Antibody edits against a Medicago LisH family protein

An aspartate on a helix, near a patch of leucines and phenylalanines bordered by lysines, marks this site on the target, a putative transcription factor interactor and regulator of the LisH family from Medicago truncatula.

Target sequence: MANNNSKEHVIFSVLQYLDDAGLKETVHTIERESGLYFDKEYFEDMILKGMWDEAEKYLSGFTKVEDNSHSTKIFFELRKQKYLEALVSNDRAKASNILMTDLIIFRSKSEALFKDLTHLLTIDNIRDHSLLSTYQDANSGRKNVMDEIKKVIKKNPKLDGKLNFPAIESQRLRRLLSERFHTYFLNLS

Starting antibody Fv: VH: EVQLQQSGAELVKPGASVKLSCKASGYSFTFFYIHWVKQRPGRGLEWIGRINSDGINIKYNLKFKSKATLTVDKPSSTAYMQLSSLTSEDSAVYYCAREDWDDFDALQYWGQGTTLTVSS VL: QAVVTQESALTTSPGETVTLTCRSSTGAVKNGYLLNWVQEKPRHLFTGLIGGVEDRFPGVPARFSGSLIGNKAALTITGAQTEDEAIYFCALVYGDDWVFGGGTKLTVL

Predicted starting complex, target first:
């Protein structure tokens, strides 16, 4: 218990240091692999940029699609938007693959929904479908996904308690290291 | 906000037909379903059927398949339920309820109800 | 033809805990994604309470909780209040078909 808490404090200190050093990709990789801190703003930025595979990979460090209904909704929203964007860009092979590999898991939750999703593949003129005909651009769809996901993030037991970075003194890792290496410590601050 | 606005009370004669409406306002870029539910005093709720926002995906309770016809007018976002060959057994309050497909079989939003009275 | 069964009436007092149940004629209630709880207050005011087993809709008081107990779905009101006097319906989904229970009239005295 105390040993695990000590390891977590070290990881948070490393995250603080690397973030201060501008090593953003490394910070987010450690977040995903440790599962200790979910950077909501980073996740939302990936959604707004349409980085669906990256967003899902990041999320998978914290939860699985089957863990609870809130996790199920987040994965669904990501995969649905990826599917719709493939349909709008007329990439029917990609859309079909997303439906049959990523979206099929949701059929057991709503047969009506899966039937509607499947029907979208059969439409020759995608502008004639009511969902797609009101679709103005990818950014509008992505903002809607972000708004739906925001409703469930705080309620998700796999994410709740991981949304806040703990209070850590500025430059903690640098100070801890200087206590160990004072005989040859260079002025790096 | 999601809102469901139902048509006003109807007084009709036996043997006639009536068309009840449910205007949905709400989301862009999503499917939703309008469910229709019958309530008679002291008799609980009976599910009549559902229709998607496109008017294509329709499911009826077999009990109501010859009584009710569900349609949608997409430009006005209005769902309709037509009840045919009315009898006194059709006197009830009729509700529409909206299921957003993102919430997986969840009836969060309900209309205010339409009272139908079938009387000679 | 599936039948969904609820208690016809229950009585409780303010501050007490009460549990309403919902039983399927086809077997145990196992799939929480196929369950809804709905409240009817006077003047035909219907409000969704819980989707699935335990997901409270926005604005629903925390005293309402959902669960599975044995083979049944359950709605528990912890610390009942006088405004909780209402009729409570559960609905179960069987494939594409929805079946409502008869409703439980909750009286708070």

All structures and binding changes here are computed, not measured, and reflect how a structure prediction model rates each interface. Numbering is sequential along each chain.

Q: What do heavy-chain Asp103Ser + light-chain Arg56Thr do to the starting design?

A: Predicted affinity is higher, and both edits are kept. Asp103 in CDR-H3 gives up a salt bridge with target Lys73, and neither new residue makes a steady contact. Removing Arg56 from the vicinity of target Lys155 may ease repulsion, but the contacts do not clearly explain the gain.

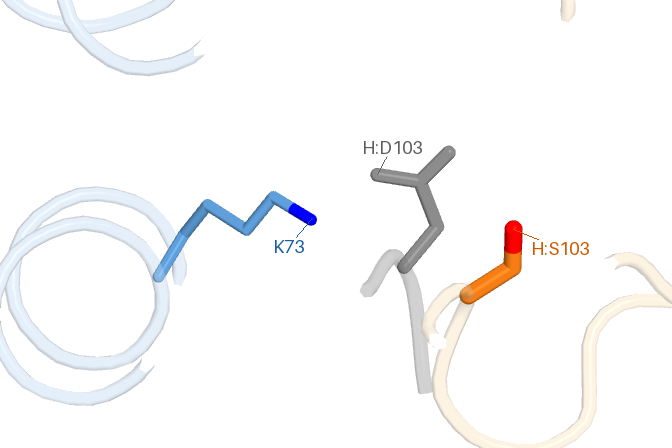
Heavy-chain Asp103Ser beside target Lys73, with the old side chain gray, the new one orange and the target residue blue. These views use one predicted model apiece and draw its polar contacts as dashes; some don't hold up in repeat predictions, and the text doesn't count them.

Q: How do heavy-chain Arg50Tyr + Phe104Leu + light-chain Gly95Asn compare with the best design so far?

A: Predicted affinity is far lower, so the edits are dropped. The variant cannot be placed reliably. Beforehand, Arg50 rests on target Ala112, Gly95 grazes Glu111, and Phe104 in CDR-H3 nestles among target Phe76, Phe106, Lys109 and Leu113. Leucine may fit that largely nonpolar patch poorly, though no edit is isolated.

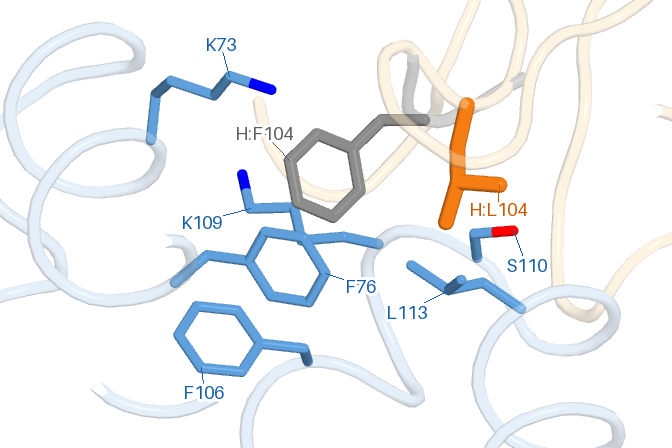
Heavy-chain Phe104Leu overlaid on the earlier pose, near target Phe76, Phe106, Lys109 and Leu113.

Q: What follows from heavy-chain Tyr33Val + Asp105Thr + light-chain Asp96Ser?

A: Much lower predicted affinity rules this variant out, and its binding geometry is uncertain. Tyr33 in CDR-H1 hydrogen-bonds to target Asp116, the helical aspartate, and to the backbone of Ala112 and Leu113, which valine's side chain cannot do. Asp105 only skims the target, but losing Asp96's salt bridge with target Lys115 could also contribute.

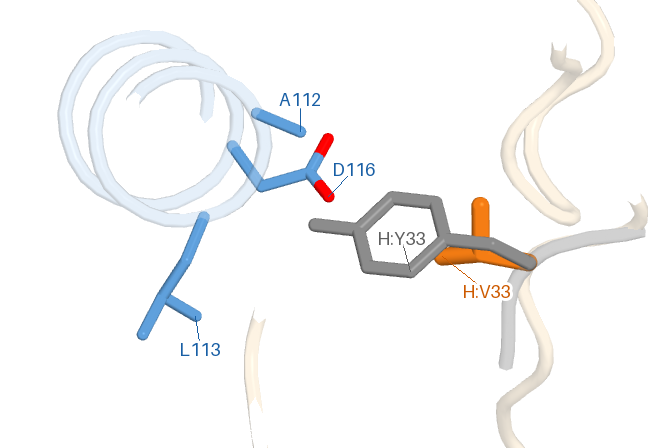
Heavy-chain Tyr33Val overlaid on the earlier pose, near target Ala112, Leu113 and Asp116.

Q: What about heavy-chain Asp105Asn + light-chain Asn31Ile + Asp96Asn?

A: Predicted affinity is about the same, and the edits are not kept. Asn96 in CDR-L3 trades the salt bridge with target Lys115 for a hydrogen bond to Glu111. Asn105 bonds to the backbone of target Lys109, while Ile31 makes no steady contact. These gains and losses may cancel.

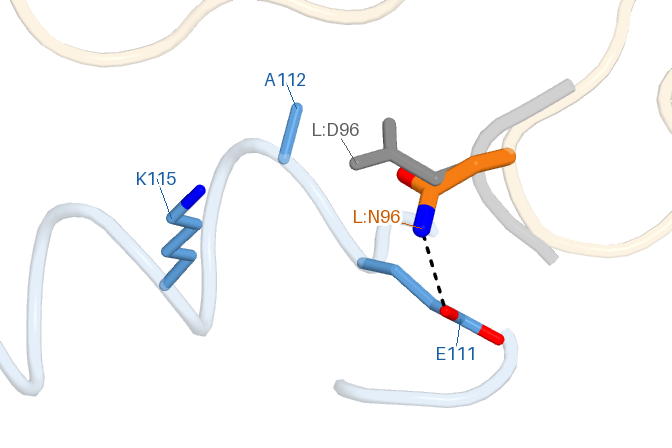
Light-chain Asp96Asn with target Glu111, Ala112 and Lys115.

Q: How do heavy-chain Phe31Leu + Trp101Phe + light-chain Gly32Asn + Glu54Asp fare?

A: They give higher predicted affinity and all carry forward. Leu31 in CDR-H1 keeps contact with target Asp116 and His129 and adds Ser130 and Leu131. Phe101 in CDR-H3 loses tryptophan's contact with target Lys80 and hydrogen bond to Asp116, but reaches Phe76 while retaining Leu113, Leu117 and Leu131. Neither new light-chain residue steadily touches the target, so a better nonpolar fit is a plausible explanation.

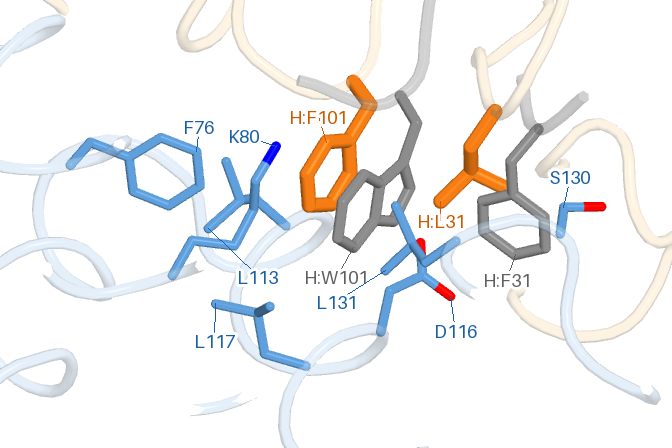
Heavy-chain Trp101Phe + Phe31Leu among target Phe76, Leu113, Asp116, Leu117, Ser130 and Leu131.

Q: What happens with heavy-chain Leu31Asn + Asp54Asn?

A: Predicted affinity falls sharply, and the pair is discarded. No dependable pose emerges. Asparagine puts a polar amide where Leu31 lies against target Leu131, and removes the charge from Asp54 in CDR-H2, which hydrogen-bonds to the side chain and backbone of target Ser130. Either edit could loosen the hold on this loop.

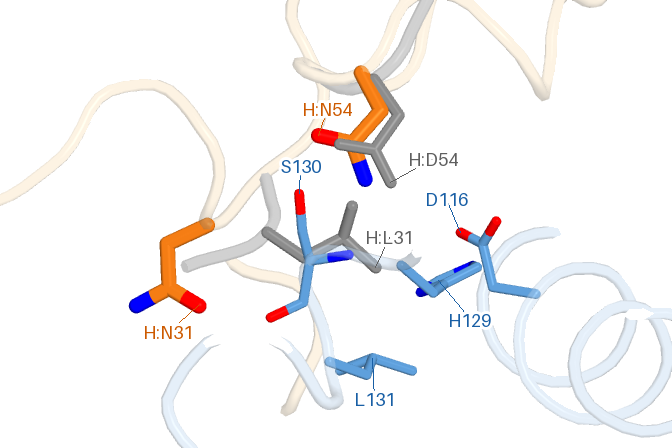
Heavy-chain Leu31Asn + Asp54Asn overlaid on the earlier pose, near target Asp116, His129, Ser130 and Leu131.

Q: Where do heavy-chain Tyr33Lys + Arg50Leu + light-chain Tyr33Thr lead?

A: To far lower predicted affinity, so the best design so far stands. The variant's placement is unresolved. Flexible lysine probably cannot reproduce the heavy-chain tyrosine's packing and hydrogen bonds, even with a charge that complements target Asp116. Also at risk are Arg50's contact with target Ala112 and the light-chain tyrosine's with target Ser69, Thr72 and Lys109.

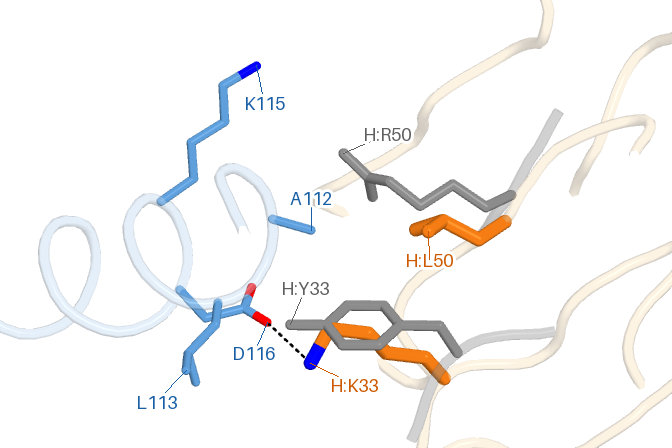
Heavy-chain Tyr33Lys + Arg50Leu with target Ala112, Leu113, Lys115 and Asp116.

Q: What is the effect of heavy-chain Asn57Val + Phe101Leu + Asp105Ser + light-chain Asp96Val?

A: Predicted affinity is much lower, and nothing is kept. Without a trustworthy pose, only the old contacts offer clues. Valine side chains cannot replace Asn57's hydrogen bonds from CDR-H2 to target Ala112 and Asp116, or Asp96's salt bridge. Phe101's packing and Asp105's hydrogen bond to target Ser110 may suffer too.

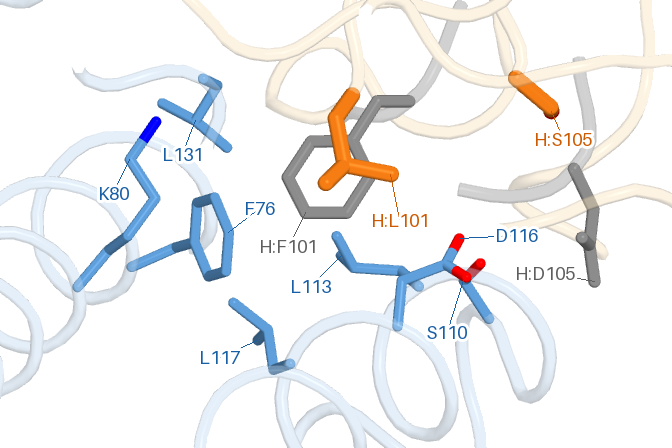
Heavy-chain Phe101Leu + Asp105Ser with target Phe76, Ser110, Leu113, Leu117 and Leu131.

Q: How does the design respond to heavy-chain Tyr33Phe + Ile56Val?

A: Its predicted affinity drops steeply, and both edits are set aside. The complex has no reliable arrangement. Ile56 only brushes target His119, which makes Tyr33Phe the likelier cause: phenylalanine keeps the ring but lacks the hydroxyl for bonding to target Asp116 and the nearby backbone.

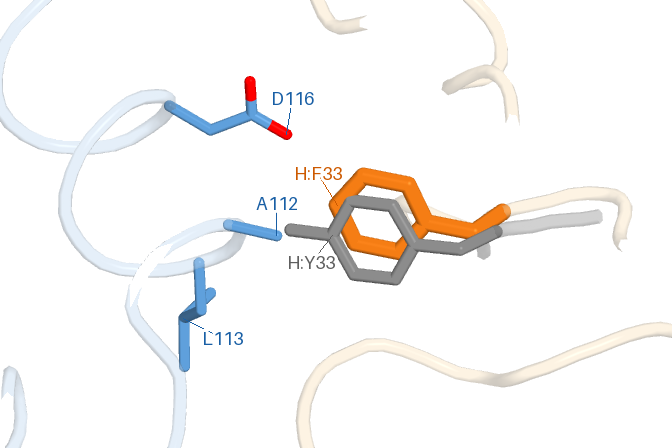
Heavy-chain Tyr33Phe with target Ala112, Leu113 and Asp116.

Q: What comes of heavy-chain Phe101Tyr + Phe104His + light-chain Leu34Ile?

A: This variant has far lower predicted affinity and is dropped. Its position on the target is uncertain. Both heavy-chain edits bring polar groups to rings lying against target Phe76 and Leu113, where burying them may be costly. Leu34 has only glancing contact with target Ser108 and Lys109.

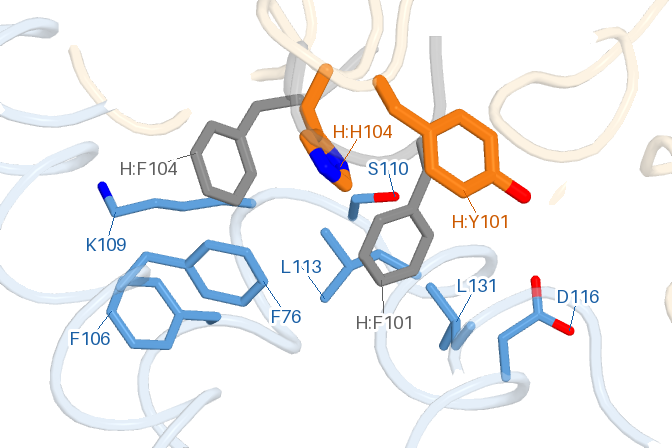
Heavy-chain Phe104His + Phe101Tyr overlaid on the earlier pose, near target Phe76, Phe106, Leu113 and Leu131.

Q: And heavy-chain Leu31Phe + Asn57Ser + light-chain Asn31Leu?

A: Predicted affinity is much lower, leaving the best design so far unchanged. Phe31 touches the same residues as the leucine it replaces, and light-chain Leu31 stays peripheral. The shorter Ser57 loses the hydrogen bonds to target Asp116 and the Ala112 backbone. That loss is a likely contributor, although contacts also rearrange elsewhere.

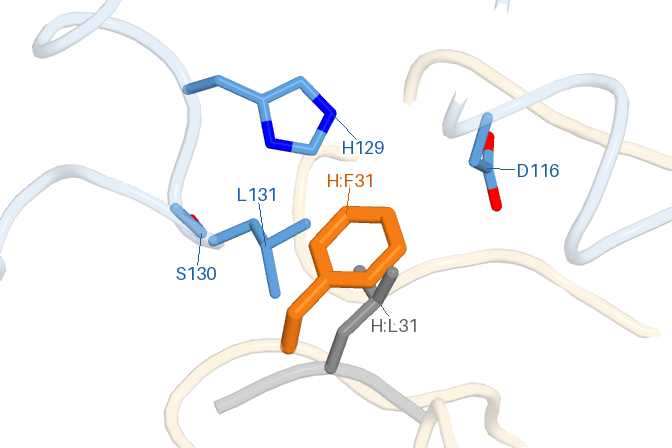
Heavy-chain Leu31Phe with target Asp116, His129, Ser130 and Leu131.

Q: What do heavy-chain Phe104Tyr + light-chain Gly95Leu bring?

A: A large fall in predicted affinity, so neither is retained. The antibody shifts, neither new residue holds a target contact, and heavy-chain Tyr33 and Asp54 lose their bonds to the backbone of target Leu113 and Ser130, respectively. The added hydroxyl may not fit the Phe104 pocket, or leucine may crowd the space near target Glu111.

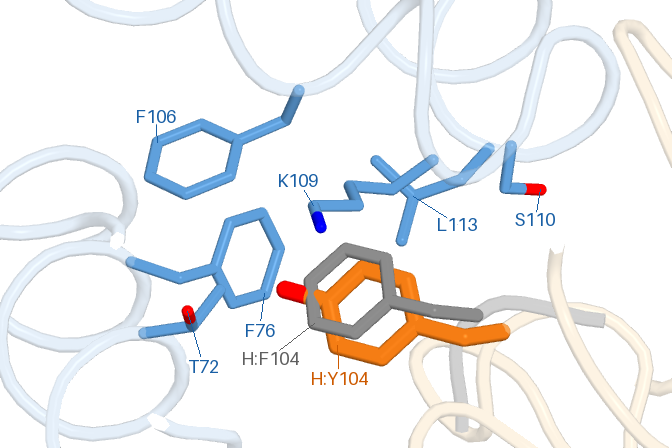
Heavy-chain Phe104Tyr with target Thr72, Phe76, Phe106, Lys109 and Leu113.

Q: How do heavy-chain Phe29Tyr + light-chain Asn31Pro + Leu34Tyr perform?

A: Predicted affinity is higher, and all three are adopted. The CDR-L1 positions lose faint contacts with target Ser108 and Lys109, and none of the new residues steadily touches the target. The contacts do not explain the gain, which might come from loop shape.

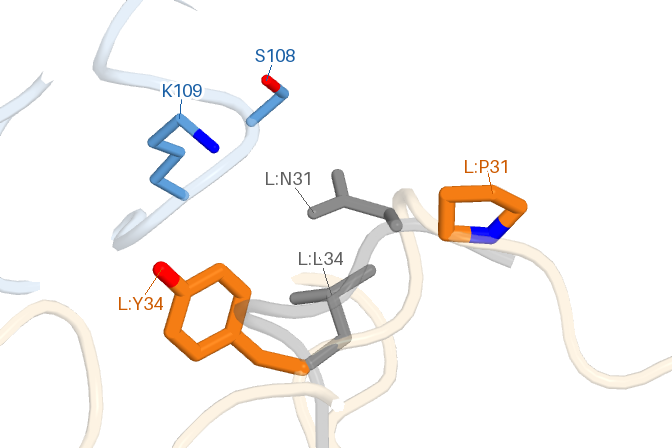
Light-chain Leu34Tyr + Asn31Pro with target Ser108 and Lys109.

Q: What results from heavy-chain Glu99Val + Ala106Gly?

A: The pair has higher predicted affinity and is kept. Neither CDR-H3 position makes a steady target contact before or after. The effect is presumably indirect, perhaps altering how the loop presents Phe101 and Phe104.

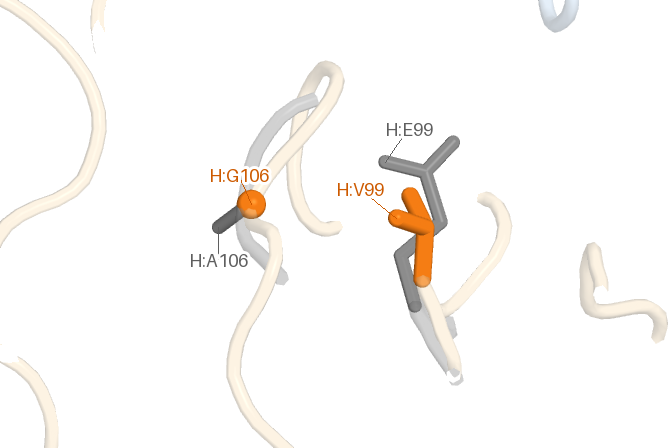
Heavy-chain Glu99Val + Ala106Gly, with no target residue near enough to draw.

That variant is the best overall, with far higher predicted affinity than the starting design.

Final sequence: VH: EVQLQQSGAELVKPGASVKLSCKASGYSYTLFYIHWVKQRPGRGLEWIGRINSDGINIKYNLKFKSKATLTVDKPSSTAYMQLSSLTSEDSAVYYCARVDFDSFDGLQYWGQGTTLTVSS VL: QAVVTQESALTTSPGETVTLTCRSSTGAVKPNYYLNWVQEKPRHLFTGLIGGVDDTFPGVPARFSGSLIGNKAALTITGAQTEDEAIYFCALVYGDDWVFGGGTKLTVL

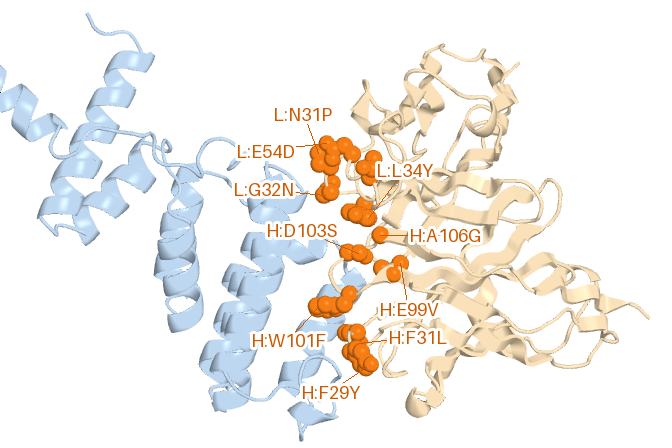
The final complex, with the target pale blue, the binder pale orange and side chains that differ from the start as orange spheres.

Against this target, the predictions favor hydrogen bonds to Asp116 from heavy-chain Tyr33, Asn52 and Asn57, alongside heavy-chain Phe101 and Phe104 on the nonpolar patch around target Phe76 and Leu113. At the target's Ser130 and Leu131 loop, they favor nonpolar heavy-chain Leu31 with hydrogen-bonding Asp54. Salt bridges from heavy-chain Asp103 and light-chain Asp96 appear more dispensable. Since every variant combines edits, the cautions are inferences: in the heavy chain, avoid removing the Tyr33 hydroxyl or the Asn57 amide, and avoid smaller or more polar replacements for Phe101 and Phe104.